Client: The target is an endo-arabinase from Bacteroidota: MKKIFFLLLFSVSIGFAQSEEEAIIALLEKESATWRSGDIKAHADCWSIKPYSRILVSTQQGNSIDVPPAIMLNPPANMMGNGGTSKNSNYKMNINGANAWVSHDEESTTQEGITSYTYELRILEKIDGEWKLVGQSIHPRKIE

The starting nanobody, numbered sequentially like the target, is: EVQLVESGGGLVQAGGSLRLSCVASGINANVYFVAWYRQPPGNERDWVATINLVEPRVADSVKGRFTVSRDNAKNTLYLQMNSLEPEDTATYYCWDFVKNIWGQGTLVTVSS

Predicted starting complex, target first:
């Protein structure tokens, strides 16, 4: 009886381990996927908008847009996607306590098969045990 | 104090093309958060196209035929409409969804 109890304890302990890096990647992939799918509530849940939050977007024409951060909480549905896929890659991150900054690449393919490519810088804070986005900067990148 | 003015509508035969313009004017005018809508006769306004933060988006009914673009120096949003069909007949509006401002519209009539 005691030997069986010990085996169950070890199995349960292994199954619950998750790194902070894995948690941050899961949040960022959820945010990218819900933006493309148009799931307003699930996308908004990835964000915690603060007085210092900034969302900056470069256009392919070279302009910079200072996006009102409240858009991340309640975007017009037609601003979001309607299907397709996203792929985040090339993650680089620095995690310091309850703060993190992360860069990654993103490929976003519409339901119609049109692909766009960006470099993304993400700023996160851990709030009540969960990682949330508090800011970002998005930059188009060329492939070729 | 920001105004949106559409232009470029008219009568065109099926299979033809038109280019609509939406010009923003006034203090702090821009077209970063401006979308195209259309209202077919006797119907509600339907979304047509927008440029979200990174990429253009168009409604399924017009994909492959309509494209949206922006000239930030001129505060102008464009809608290029190709391969027009009679079902595209509508008044076309632009809407700033941050400021909640509509233009007056431009009529597009596609004849068979």
């Amino acid at each position: 009886m005691k030997k069986i109890f010990f085996l169950l304890l070890f199995s349960v302990s292994i199954g619950f381990a998750q790194s902070e890096e894995e948690a941050i990647i899961a949040l960022l992939e959820k945010e990218s996927a819900t933006w493309r799918s148009g799931d307003i509530k699930a996308h908004a849940d990835c964000w915690s908008i603060k007085p210092y939050s900034r969302i900056l977007v470069s256009t392919q024409q070279g302009n910079s847009i200072d996006v009102p951060p409240a858009i991340m909480l309640n975007p017009p549905a037609n601003m979001m996607g309607n299907g397709g896929t996203s792929k985040n890659s090339n993650y680089k991150m620095n995690i310091n306590g309850a703060n993190a900054w992360v860069s990654h690449d993103e490929e976003s393919t519409t339901q119609e098969g049109i692909t766009s490519y960006t470099y993304e810088l993400r700023i996160l804070e851990k709030i009540d045990g969960e990682w949330k986005l508090v800011g970002q900067s998005i930059h188009p990148r060329k492939i070729e | 104090e920001v105004q949106l003015v559409e232009s470029g509508g008219g009568l065109v035969q099926a299979g033809g093309s038109l280019r609509l313009s939406c010009v923003a004017s006034g203090i702090n005018a821009n077209v970063y958060f401006v979308a195209w809508y259309r209202q077919p006769p006797g119907n509600e306004r339907d979304w047509v196209a927008t440029i979200n933060l990174v990429e253009p988006r168009v409604a399924d009914s017009v994909k492959g035929r309509f494209t949206v673009s922006r000239d930030n120096a001129k505060n102008t949003l464009y809608l290029q409409m190709n391969s027009l069909e009679p079902e595209d007949t509508a008044t076309y509006y632009c809407w700033d969804f941050v400021k909640n401002i509509w233009g007056q519209g431009t009529l597009v009539t596609v004849s068979s």

Consultant: All structures and binding outcomes here are computed predictions rather than measurements.

Client: What happens with Y to E at position 32 and E to T at position 55?

Consultant: The mutant scores about level with the starting design, which remains the baseline. In CDR1, Y32 rests on target I65, whereas E32 hydrogen-bonds to target T59 and N63. In CDR2, E55 only grazes the target, while T55 lies against its T110 and I114. The pose shifts, and binder F33 loses target P68 and I71, so gains and losses may cancel.

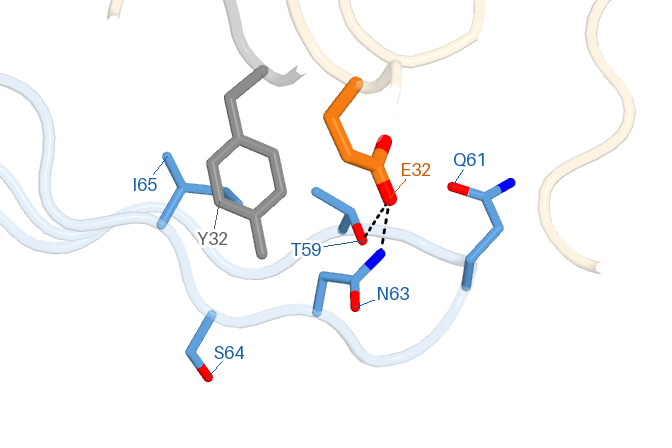
Y to E at position 32, with the old side chain gray, the new one orange, and target residues including T59, N63 and I65 blue. Each close-up shows one of several predicted models, with close polar atoms joined by dashes; some don't hold up in repeat predictions, and the text doesn't count them.

Client: And L to N at position 53?

Consultant: That is predicted to impair binding severely. L53, in CDR2, sits against the target's V57, V67 and M79, and with asparagine no reliable pose emerges. A polar amide probably suits this hydrophobic patch poorly.

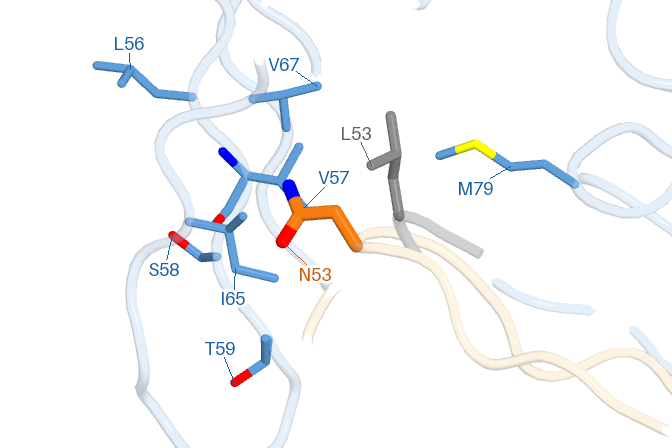
L to N at position 53, overlaid on the baseline pose beside target V57, V67 and M79.

Client: How about V to W at position 54?

Consultant: Predicted binding is essentially unchanged, so V54 stays. This CDR2 valine just brushes target V57, while tryptophan lies against target W35, V57 and I138. Binder L53 loses target M79, however, and binder R57 trades target M80 for N82, perhaps offsetting the added hydrophobic contact.

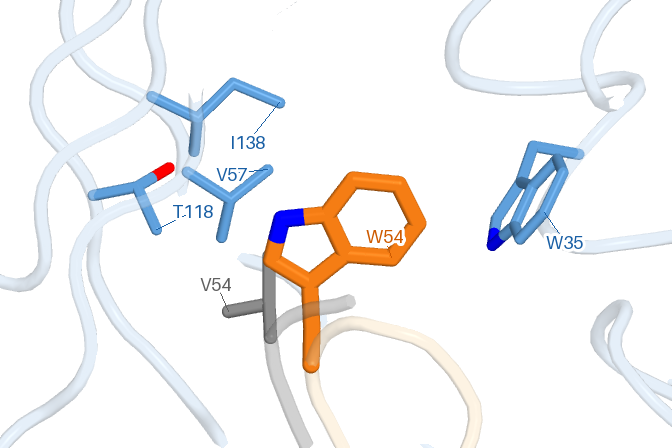
V to W at position 54, with target W35, V57 and I138.

Client: What about N to K at position 52 with V to Y at position 58?

Consultant: This CDR2 pair scores far below the baseline. N52 hydrogen-bonds to the backbone of target M79, while binder V58 has no stable contact. The mutant cannot be placed with confidence. A long, charged lysine may fit badly at 52, but either replacement could be responsible.

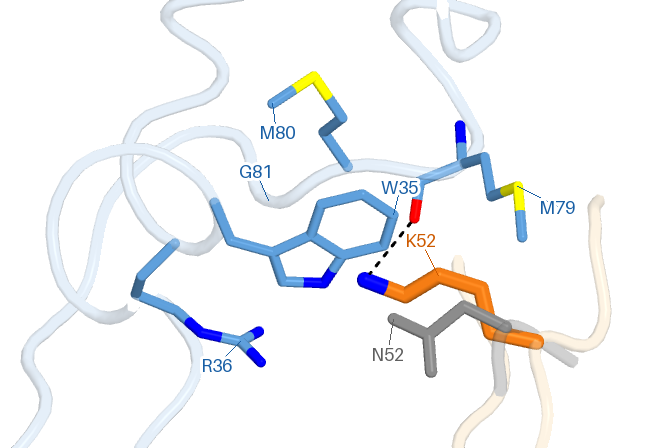
N to K at position 52, near target R36, M79 and M80.

Client: And L to Y at position 53 with R to Y at position 57?

Consultant: The mutant is inferior by the score. In the baseline, L53 meets the hydrophobic patch and R57, also in CDR2, lies along target M80 and G81. Rigid rings may be hard to accommodate there, though the new pose is too uncertain to tell.

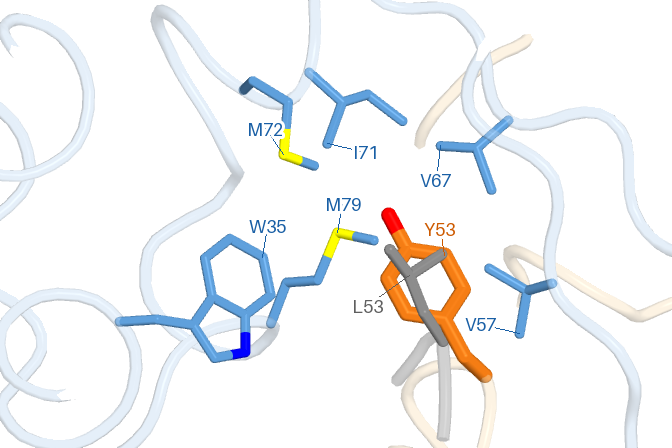
L to Y at position 53, with target V57, V67 and M79.

Client: What comes of E to Y at position 55 and R to T at position 57?

Consultant: Together they are predicted to diminish binding. Binder E55 skims target S108, T110 and S116, and threonine may be too short to keep the arginine's contacts. Without a dependable pose, that remains a guess.

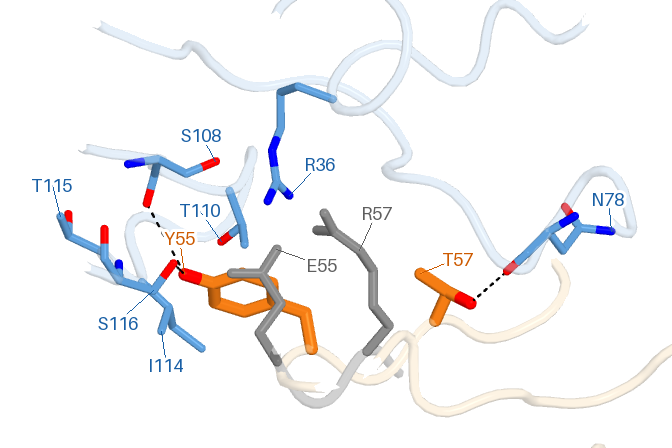
E to Y at position 55 and R to T at position 57, with target R36, N78, S108 and T110.

Client: How does N to K at position 52 fare with L to V at position 53?

Consultant: It is far inferior to the baseline by the score, with no trustworthy pose. Both original residues touch target M79, so the pair plausibly disturbs that site. Lysine again comes with another replacement, leaving its own share unknown.

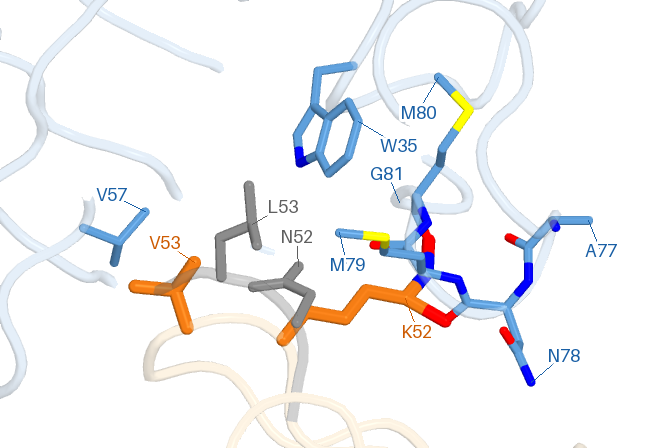
N to K at position 52 and L to V at position 53, with target W35, V57 and M79.

Client: And T to Y at position 50?

Consultant: This is predicted to diminish binding sharply. T50, in CDR2, lightly touches target N78 and M79. The mutant has no well-defined pose, and I suspect there is too little room for a ring beside that loop.

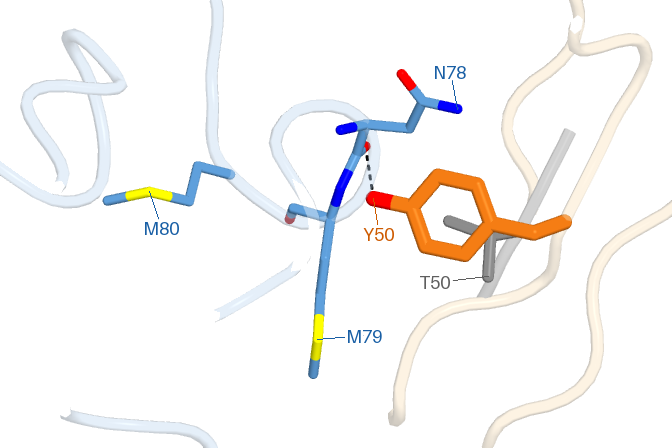
T to Y at position 50, beside target N78, M79 and M80.

Client: What about F to V at position 97?

Consultant: It scores below the baseline, which is still the starting design. F97, in CDR3, leans on target P76 and M79. The mutant's placement is uncertain, but valine probably cannot span that surface as a ring does.

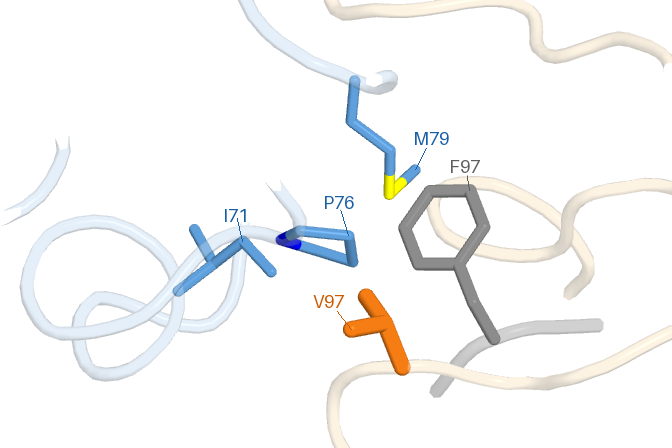
F to V at position 97, with target I71, P76 and M79.

Client: And P to L at position 56?

Consultant: That is predicted to improve binding, and the mutant becomes the baseline. Neither residue at this CDR2 position makes a lasting target contact, so direct contacts do not explain it. Removing proline's backbone constraint may let the loop settle differently. The pose does move: binder Y32, F33 and R57 gain target T59, V57 and N82 respectively, while some contacts with target V67, P68 and I71 disappear.

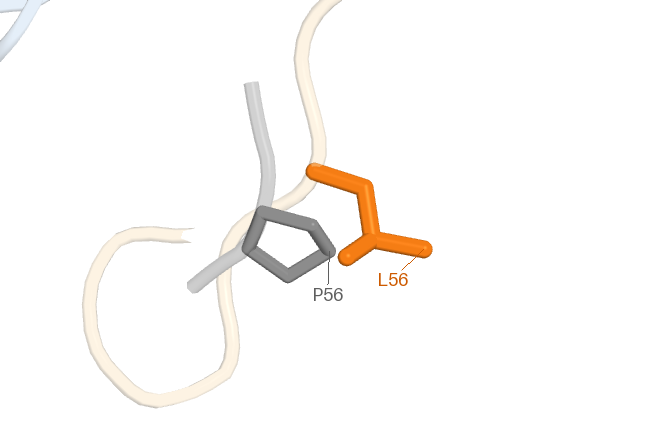
P to L at position 56, with no target residue near enough to draw.

Client: What about N to V at position 52 with F to Y at position 97?

Consultant: The mutant scores above the baseline, and both replacements carry forward. V52 gives up the backbone hydrogen bond to target M79 but still rests against that residue. Y97 keeps target M79, regains P76 and hydrogen-bonds to the backbone of N78. Binder F33 also reaches target M79. Either a more hydrophobic setting for the methionine or the added hydroxyl could be helping.

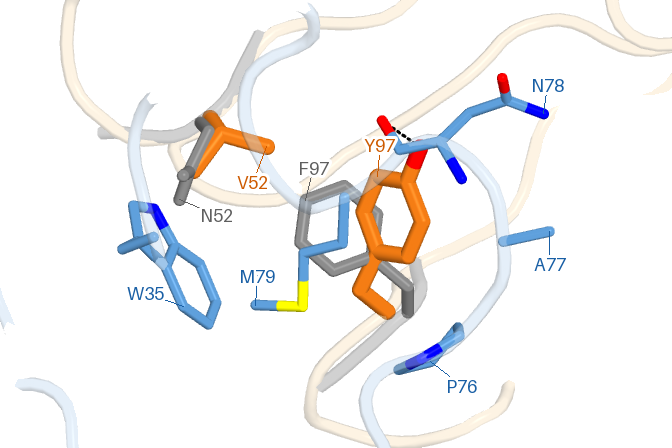
N to V at position 52 and F to Y at position 97, with target P76, N78 and M79.

Client: And Y to L at position 32 with V to M at position 98?

Consultant: These are predicted to impair binding greatly. Baseline Y32 touches target T59, N63 and I65 and hydrogen-bonds to Q61, whereas leucine keeps only I65. In CDR3, residue 98 moves from target V67 to I71. The pose shifts, separating binder F33 from target V57 and binder W47 from target N78. Losing tyrosine's reach may matter, but the methionine could contribute too.

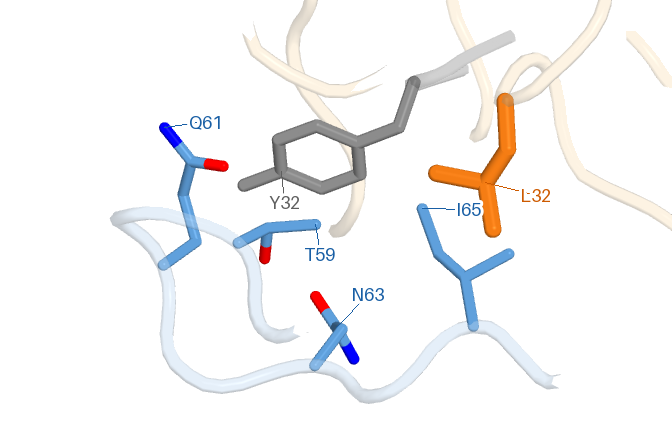
Y to L at position 32, with target T59, Q61, N63 and I65.

Client: How about E to F at position 55 with Y to F at position 97?

Consultant: By the score, this mutant is much inferior. Baseline E55 now forms a salt bridge with target R36, which F55 can only lean against. F97 keeps target P76 and M79 but lacks the hydrogen bond to N78. Nonpolar contact seems a poor substitute for these polar links, though their separate costs are unknown.

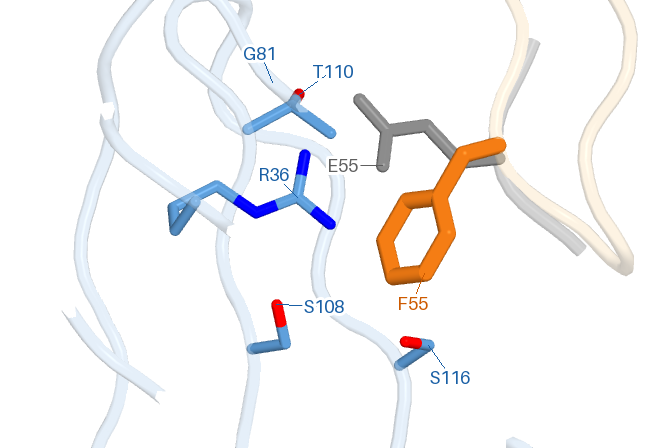
E to F at position 55, with target R36, S108 and T110.

Client: And V to R at position 58?

Consultant: It scores far below the baseline. Valine has no consistent contact, while arginine forms a salt bridge with target E112. Elsewhere, binder R57 switches its hydrogen bond from the target backbone at N78 to M79, binder V98 loses target V67, and binder E55 gains a bond to target S108. These mixed changes do not clearly explain so large a drop.

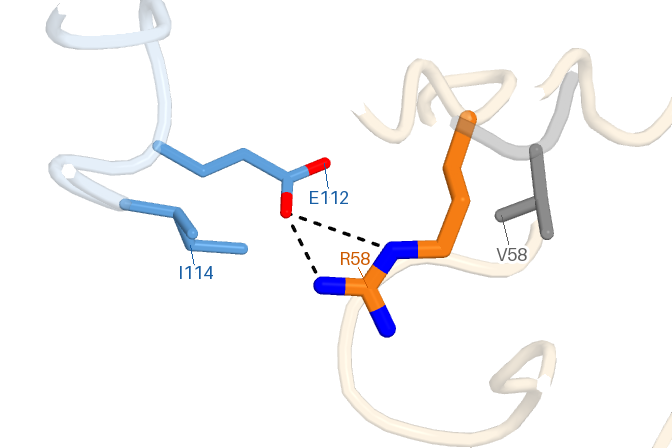
V to R at position 58, with target E112 and I114.

Client: What about L to I at position 53 with W to Y at position 95?

Consultant: The pair is predicted to boost binding and joins the baseline. I53 keeps target V57 and exchanges P140 for I138. In CDR3, W95 touches target P76, whereas Y95 has no steady partner. Framework Y37 gains hydrogen bonds to target N78 and the backbone of A77, and binder Y32 moves its bond from target Q61 to the backbone of Q60. Binder K63 loses a salt bridge with target E112. The smaller ring may let the target loop approach the framework, but neither replacement can be credited alone.

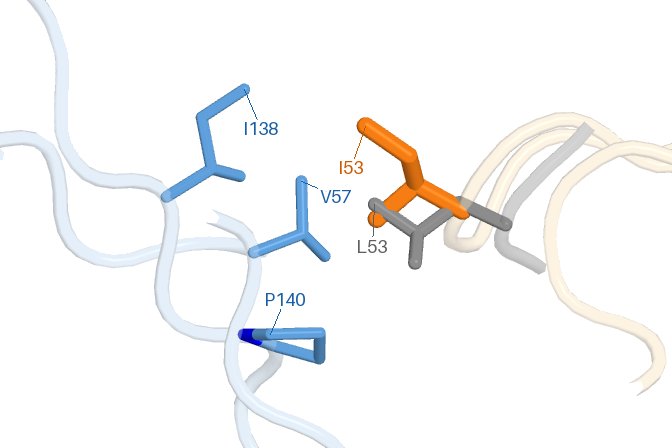
L to I at position 53, with target V57, I138 and P140.

Client: Which design is best overall?

Consultant: This last baseline, which scores far above the start and has a confidently predicted interface. It carries V52, I53, L56, Y95 and Y97: EVQLVESGGGLVQAGGSLRLSCVASGINANVYFVAWYRQPPGNERDWVATIVIVELRVADSVKGRFTVSRDNAKNTLYLQMNSLEPEDTATYYCYDYVKNIWGQGTLVTVSS

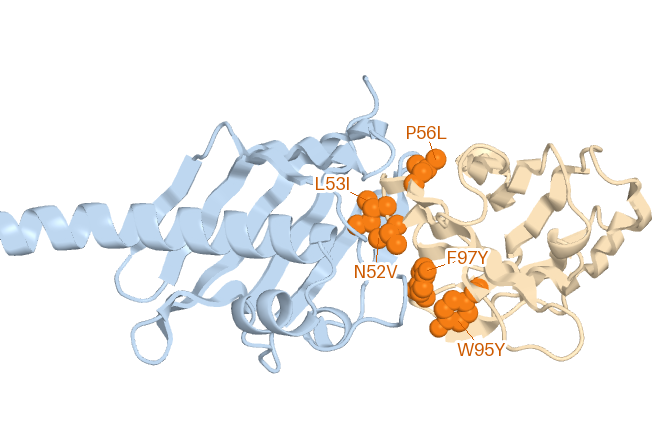
The final complex, with the target pale blue, the binder pale orange and side chains differing from the start as orange spheres.

Client: What does this target want from a binder?

Consultant: The predictions favor a hydrophobic center bordered by polar links. Binder F33, V52 and I53 cover the target's V57, V67, M79 and I138, with leucine or isoleucine suiting 53. Binder Y37, T50, R57 and Y97 hydrogen-bond to the target loop around N78, and the ring at 97 also covers target P76 and M79. At the edges, the favored design keeps Y32 against target T59 and I65, and acidic E55 facing target R36. Leucine is preferred to proline at 56, apparently indirectly.

The predictions disfavor asparagine at 53, tyrosine at 50, valine at 97 and arginine at 58, despite its salt bridge. Lysine at 52, leucine at 32, rings at 55 and replacing R57 also look risky, though that evidence comes only from paired replacements.